Mutating a minibinder against a clostridial RNA phosphodiesterase

The target was RNA 2',3'-cyclic phosphodiesterase from Clostridia.

Target sequence: MRLFVAVLLSEPMRQALLDTMAQMRAQGARGNFTRKENLHVTLAFLGETDAQGCVRAKRALDACAASCAPIPLQLGQAGRFGALWWAGLQNSAPLQALAQSAQNALRAEGFVLENRSFVPHITLARQVSAPTPLRLAVPSASCTAGRVSLMRSDRVNGVLRYTEIYAPSLSKAL

Starting binder sequence: DEDEERASYDEMLRSFYSFLKNNGITHISEEEAERMFDRQFRGYTKEEAEDDFDIFLSMFIVQ

Predicted structure:
């Protein structure tokens, strides 16, 4: 199984990001746009994982979820890295702490993860080309994230689908 | 089709290394970048690696 750990977005946040992607298309941008249902914030990349690895990943998410309270998510500005375009998150210290907790729990279960600063973002499109520099606005949207998700990369009828296979609630008492 | 898989793999590895350099991550040798990449994508097909490459790259975005 090809696995990663993520925080999923509310419907209003997804709609705000679709509006930003529509701005990209209106300016002549072409590329591989993220499907609405696939929008997410990646916390950790696990890669190819066997059945025992999946059990360890679920255990790690249980530990992370028990130690973290629900967190605020607030959309920030659009950015790019090369031909990859993303939306950022504002006031992201709680999200960064959640990502660190998830990564620590995964390392305790034997996963080898890169030890780098977490920069929270949501991929909008990749392999983007445009006739002129893009000027993008991200509509204001926020929500409270109440779970951490174990995601599986699938192809369903030839279409890339990120499937939530396990999602314990963030249950630390405030 | 190992030869095609290896050629596609090498292309993605070069793309990863270029990504690191272009983001100002200059303290990682080519050898270390290869070990990071190999650790994550071992056993992937070309299509699978292309599907997940942006997720992997997201762990190296620096602000």
């Amino acid at each position: 199984m090809r696995l990663f750990v993520a925080v999923l977005l509310s419907e209003p946040m997804r709609q705000a990001l679709l509006d930003t992607m529509a701005q990209m298309r209106a300016q002549g941008a072409r590329g591989n746009f993220t499907r609405k249902e696939n929008l997410h914030v990646t916390l950790a990349f696990l890669g190819e994982t066997d059945a025992q690895g999946c059990v360890r990943a679920k255990r790690a998410l249980d530990a992370c979820a028990a130690s973290c309270a629900p967190i605020p998510l607030q959309l920030g500005q659009a950015g790019r890295f090369g031909a990859l375009w993303w939306a950022g998150l504002q006031n992201s210290a709680p999200l960064q702490a959640l990502a660190q907790s998830a990564q620590n729990a995964l390392r305790a279960e034997g996963f080898v993860l890169e030890n780098r600063s977490f920069v929270p973002h949501i991929t909008l499109a990749r392999q983007v080309s445009a006739p002129t520099p893009l000027r993008l606005a991200v509509p204001s949207a926020s929500c409270t994230a109440g779970r951490v998700s174990l995601m599986r990369s699938d192809r369903v009828n030839g279409v890339l689908r990120y499937t939530e296979i396990y999602a314990p609630s963030l249950s630390k008492a405030l | 089709d190992e030869d095609e898989e290896r050629a596609s793999y090498d292309e993605m590895l070069r793309s990863f290394y270029s990504f690191l350099k272009n983001n100002g991550i200059t303290h990682i040798s080519e050898e270390e970048a290869e070990r990071m990449f190999d650790r994550q994508f071992r056993g992937y097909t070309k299509e699978e690696a292309e599907d997940d490459f942006d997720i992997f790259l997201s762990m190296f975005i620096v602000q």

All structures and binding outcomes were computed, and none was measured.

The predicted outcome of F to A at binder position 19 was no real change in binding. In helix 1, alanine still touched target F81, suggesting that the ring was dispensable. The starting design remained the reference, the parent and point of comparison for each mutant until one improved on it.

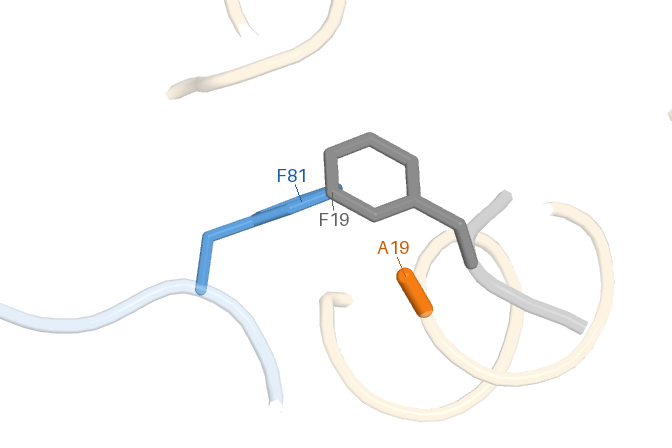
F to A at position 19 beside target F81, with the old side chain gray, the new one orange and target residues blue. The close-ups each come from a single predicted structure, whose polar contacts are dashed; a bond that most other predictions lack is treated as absent in the text.

In this binder, I to M at position 55 did not appreciably alter predicted binding. Both side chains reached from helix 3 to target F4, T42, F45 and Y162, so this largely aromatic patch seemed to accept either a branched or a flexible hydrophobic residue.

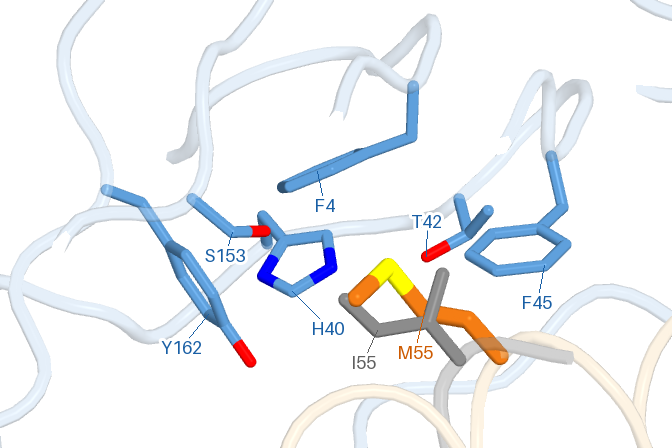
I to M at position 55, with target F4, T42, F45 and Y162.

For R to G at position 42 with D to E at position 52, the computed change in binding was a decrease. Loop residue R42 had only grazed target E48, whereas D52 in helix 3 had formed a salt bridge with target R2 and a hydrogen bond with target S153. The mutant could not be placed reliably, and neither mutation could be singled out.

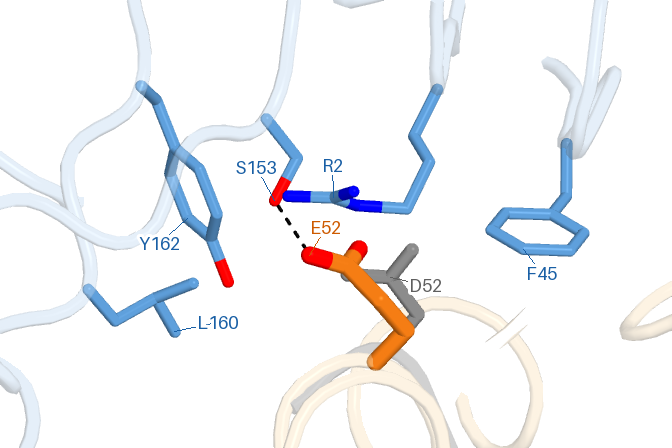
D to E at position 52, with target R2, F45 and S153.

The mutant with M to Q at position 36 and I to Y at position 61 was predicted to bind about equally well. Position 36 in helix 2 gave up its packing against target E114, while loop position 61 exchanged target V119 and H121 for S117. Neither original contact appeared essential.

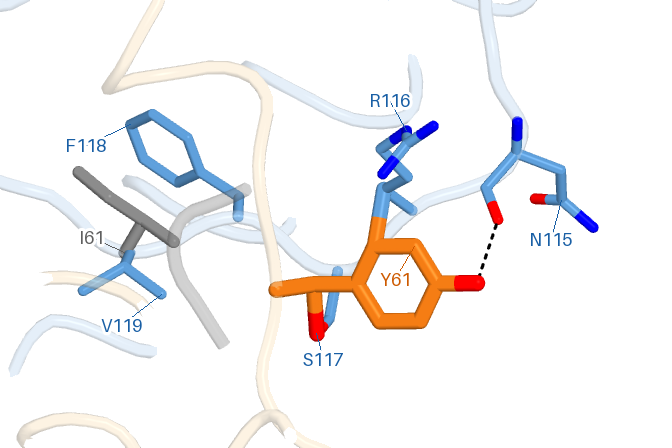
I to Y at position 61 near target S117 and V119, with the old binder laid onto the new pose.

The modelled outcome of I to F at position 25 with I to E at position 28 was essentially unchanged binding. Both loop isoleucines had brushed target R116. F25 now lay against that arginine and E28 formed a salt bridge with it, but these extra contacts brought no evident benefit.

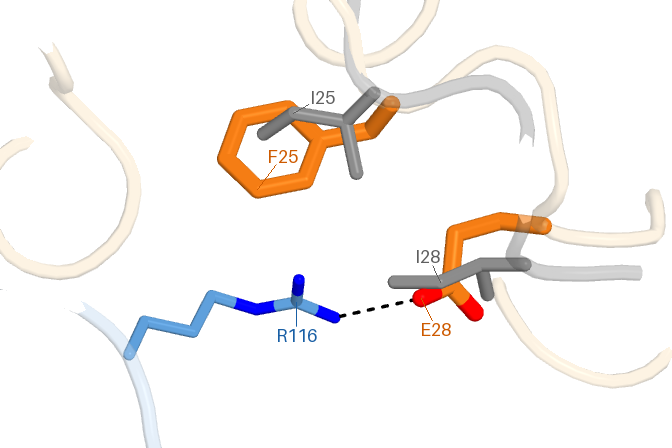
I to F at position 25 and I to E at position 28, with target R116.

Together, Y to A at position 44 and I to L at position 55 left predicted binding about the same. Alanine lost the loop tyrosine's contacts with target R2, G47 and E48, while leucine kept target F4, T42 and F45 but lost Y162. The tyrosine apparently mattered less than its contacts implied.

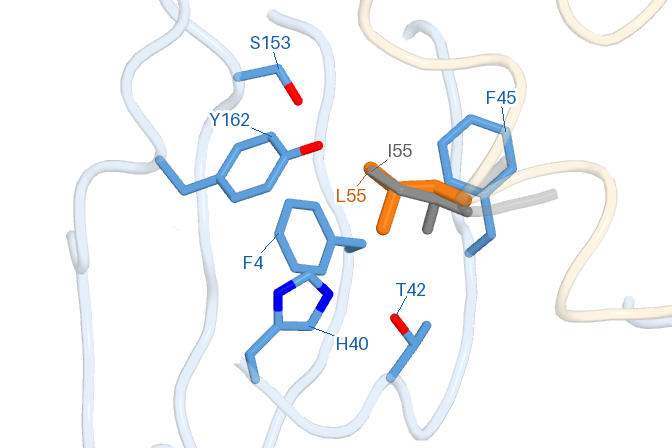
I to L at position 55, with target F4, T42, F45 and Y162.

For D to R at position 54, the predicted change in binding was a decrease. This helix 3 aspartate had formed a salt bridge with target R126. Reversing its charge plausibly turned attraction into repulsion, although no dependable model of the complex emerged to confirm this.

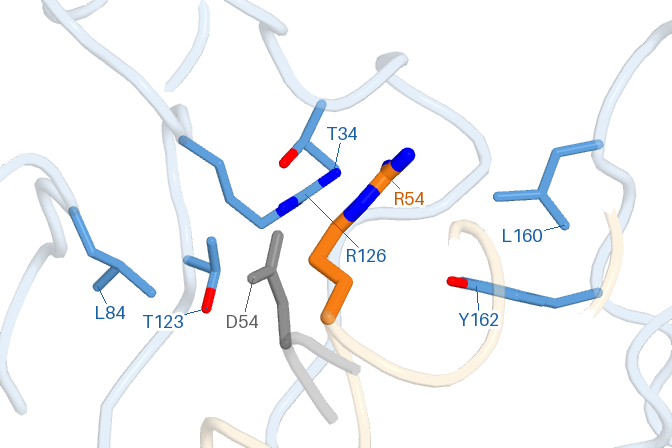
D to R at position 54, with target T123, R126 and Y162.

The mutant with E to T at position 47 and E to V at position 48 was expected to bind about as well as the reference. Helix 3 lost salt bridges to target R155 and R2. Binder E4 now reached both arginines, which may have compensated.

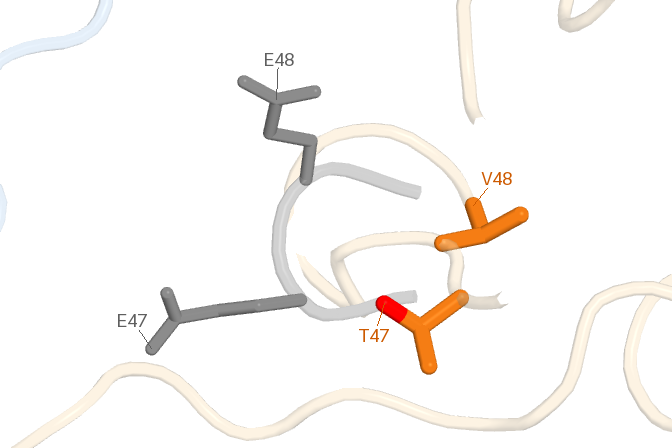
E to T at position 47 and E to V at position 48, with the old binder laid onto the new pose.

The computed outcome of Y to S at position 44 with D to L at position 52 was no real change in binding. Serine replaced the tyrosine's contacts with a hydrogen bond to target R2. Leucine gave up the aspartate's polar bonds but rested against target R2, F4, F45 and S153, so packing may have substituted for charge.

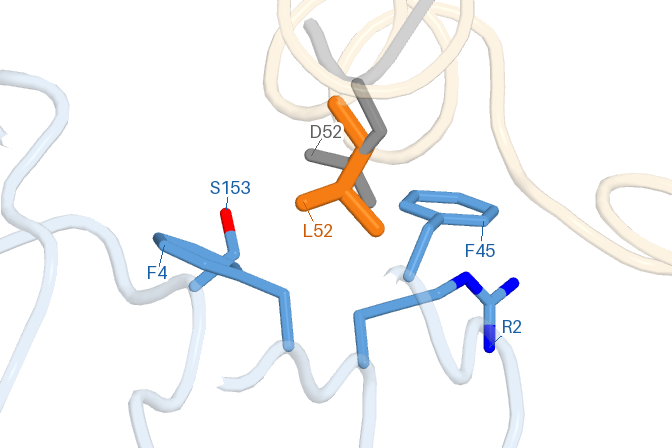
D to L at position 52, with target R2, F4, F45 and S153.

In this binder, Q to N at position 40 boosted predicted binding. The helix 2 residue stayed against target F45 and added a hydrogen bond to target E114, perhaps because the shorter side chain positioned its amide better. Binder F56 also reached E114, and binder E32 paired with target R116. This mutant became the reference.

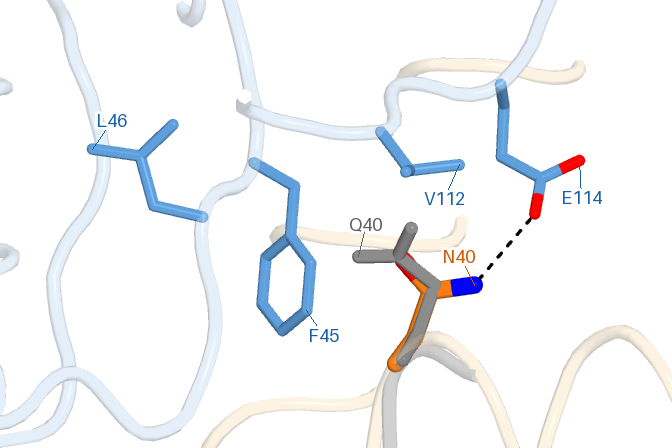
Q to N at position 40, with target F45 and E114.

For M to F at position 59, the modelled change in binding was a decrease. At the end of helix 3, methionine had only skimmed target L43, Q103, R116 and S117. Phenylalanine lay against target E114 and R116 and added a backbone hydrogen bond, so the contacts did not explain the loss.

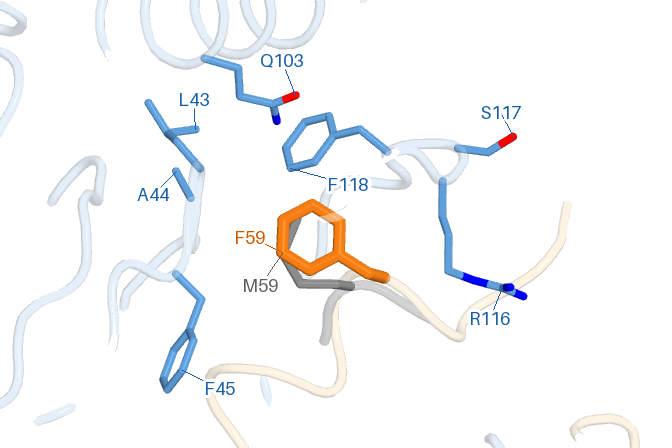
M to F at position 59, with target L43, Q103 and R116.

The mutant with F to H at position 56 was predicted to bind far worse. The helix 3 phenylalanine had rested against target F45 and E114, and its replacement yielded no trustworthy complex. The smaller, more polar histidine probably could not sustain that packing.

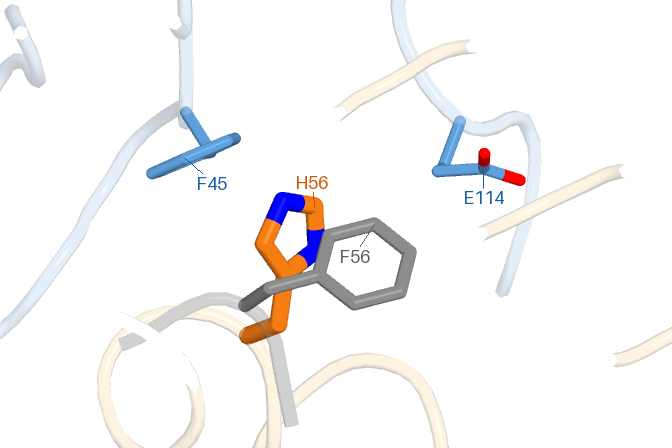
F to H at position 56, with target F45 and E114.

The predicted outcome of M to E at position 36 with E to D at position 48 was a large loss of binding. M36 had lain near target E114 and R116, and binder E48 had paired with target R2. Repulsion from E114 or the shorter reach toward R2 could have been responsible, but the mutant's placement was too uncertain to tell.

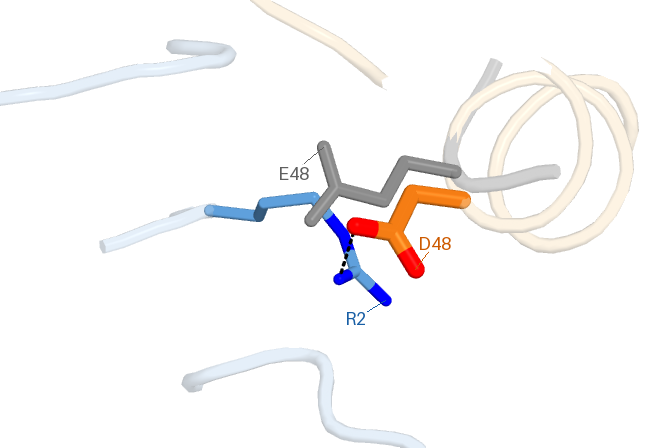
E to D at position 48, with target R2.

In this binder, F to R at position 19 made little difference to computed binding. The side chain exchanged a glancing contact with target R126 for one with target Q127, consistent with a position at the rim of the interface. The mutation was not kept.

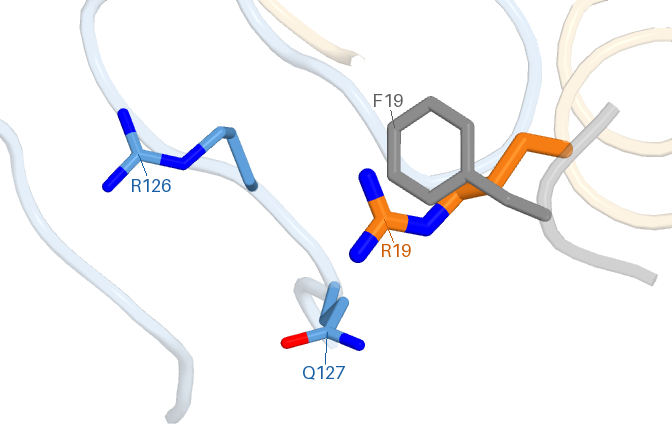
F to R at position 19, with target R126 and Q127.

For F to R at position 19 with S to D at position 58, the predicted change in binding was an increase. In helix 3, serine had scarcely reached target T42 and H121. Aspartate made hydrogen bonds to target T42, H121 and T123 and a salt bridge to target R126. Since R19 alone had been neutral, the gain probably came from placing a carboxylate among these donors. Both mutations entered the reference.

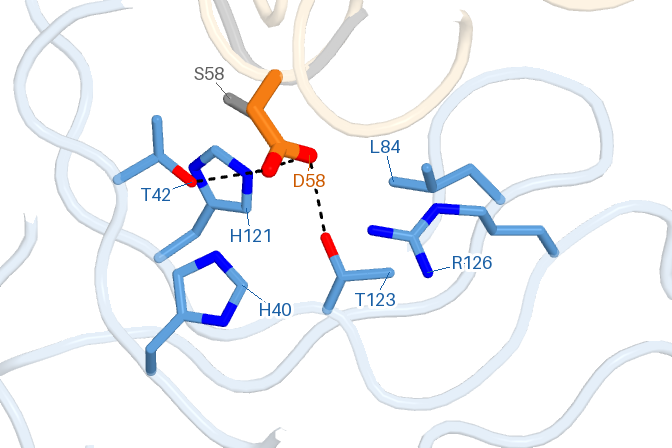
S to D at position 58, with target T42, H121, T123 and R126.

The mutant with E to D at position 48 and M to Y at position 59 was expected to bind about equally well. D48 kept the salt bridge to target R2, hinting that E36 had caused the earlier large loss. Y59 retained target L43 and A44 and added F45, Q103 and a hydrogen bond to the E114 backbone, but binder D58 lost target T42, perhaps offsetting those gains.

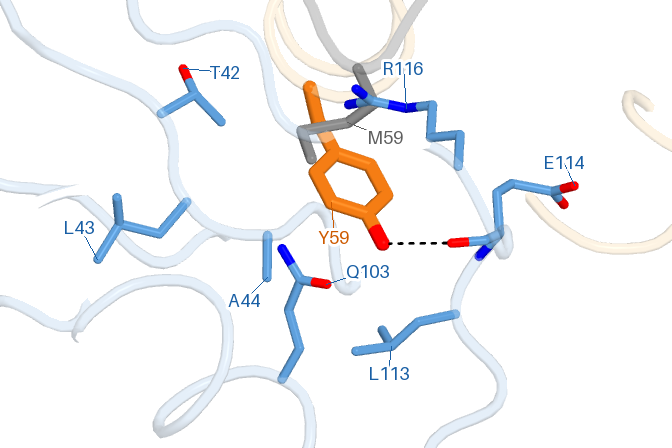
M to Y at position 59, with target L43, A44, Q103 and E114.

The computed outcome of N to D at position 23 with I to P at position 61 was a large gain in binding. In helix 1, N23 had merely grazed the target, whereas D23 met target L84 and formed a salt bridge with target R126. Proline largely surrendered the isoleucine's packing against target F81, W86, V119 and H121, while binder V62 took up W86. The added charge, a reshaped tail or both may have helped, and the pair entered the reference together.

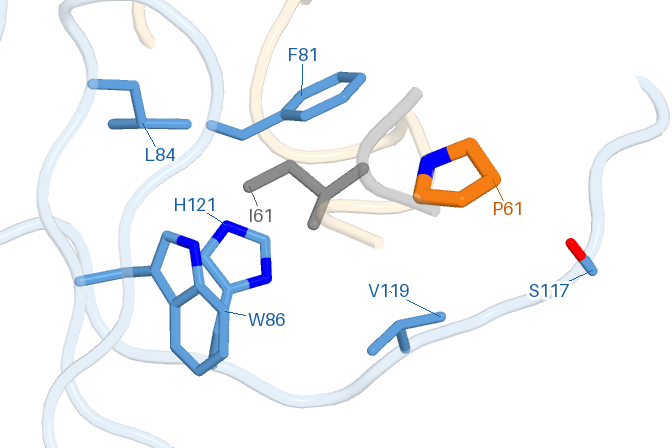
I to P at position 61, with target F81, W86, V119 and H121.

In this binder, A to K at position 7 with R to K at position 35 did not noticeably alter predicted binding. These positions, in helices 1 and 2, made no lasting contact with the target before or after.

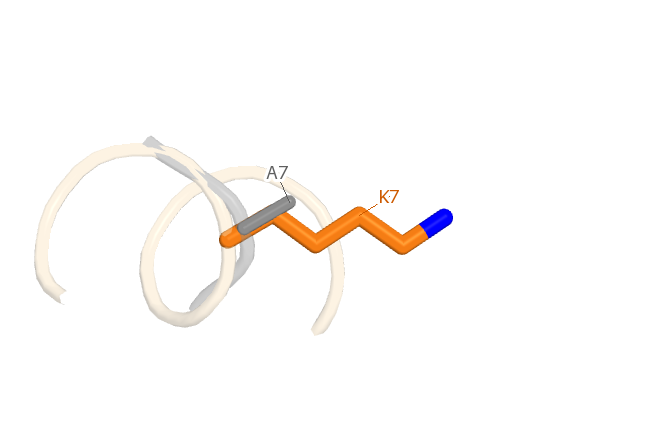
A to K at position 7, with no target residue near enough to draw.

For D to E at position 54 with D to V at position 58, the modelled change in binding was a large decrease. Both positions lost their salt bridges to target R126, and valine, although it touched target H121, could not replace the hydrogen bonds to target T42 and T123. Disruption of this polar network was the likely cause, but each mutation's share was unknown.

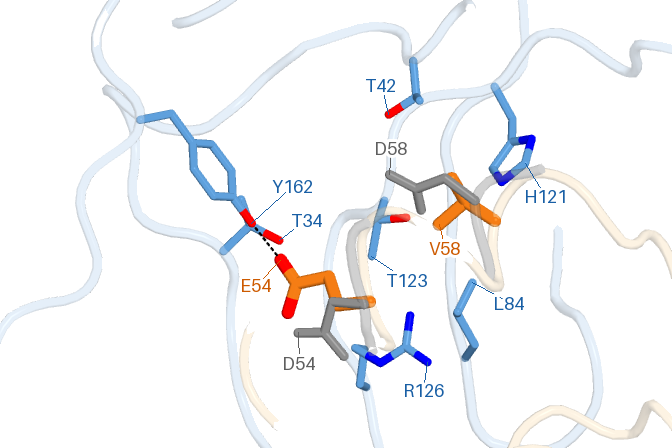
D to E at position 54 and D to V at position 58, with target T42, H121, T123 and R126.

The best design therefore carried R19, D23, N40, D58 and P61, and was predicted to bind far better than the starting design, with a confidently modelled interface.

Final binder sequence: DEDEERASYDEMLRSFYSRLKNDGITHISEEEAERMFDRNFRGYTKEEAEDDFDIFLDMFPVQ

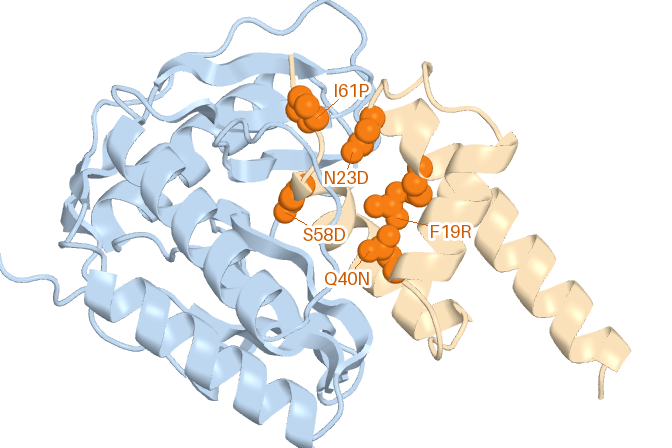
The final complex, with the target pale blue, the binder pale orange and the mutated side chains as orange spheres.

The predictions favored aspartates at binder positions 23, 54 and 58 around target R126, with D58 also accepting hydrogen bonds from target T42 and T123. Beside target F45 and E114, they favored phenylalanine at position 56 and the short amide of asparagine at position 40. Position 55, facing target F4 and F45, accepted isoleucine, methionine or leucine, and in the tail P61 accompanied a hydrophobic V62 against target W86. Positions 19, 44, 47 and 48 were more forgiving.

The predictions argued against arginine at position 54, histidine at position 56 and phenylalanine at position 59, although tyrosine at 59 was tolerated in a later reference. They also disfavored three binder combinations: G42 with E52, E36 with D48, and E54 with V58.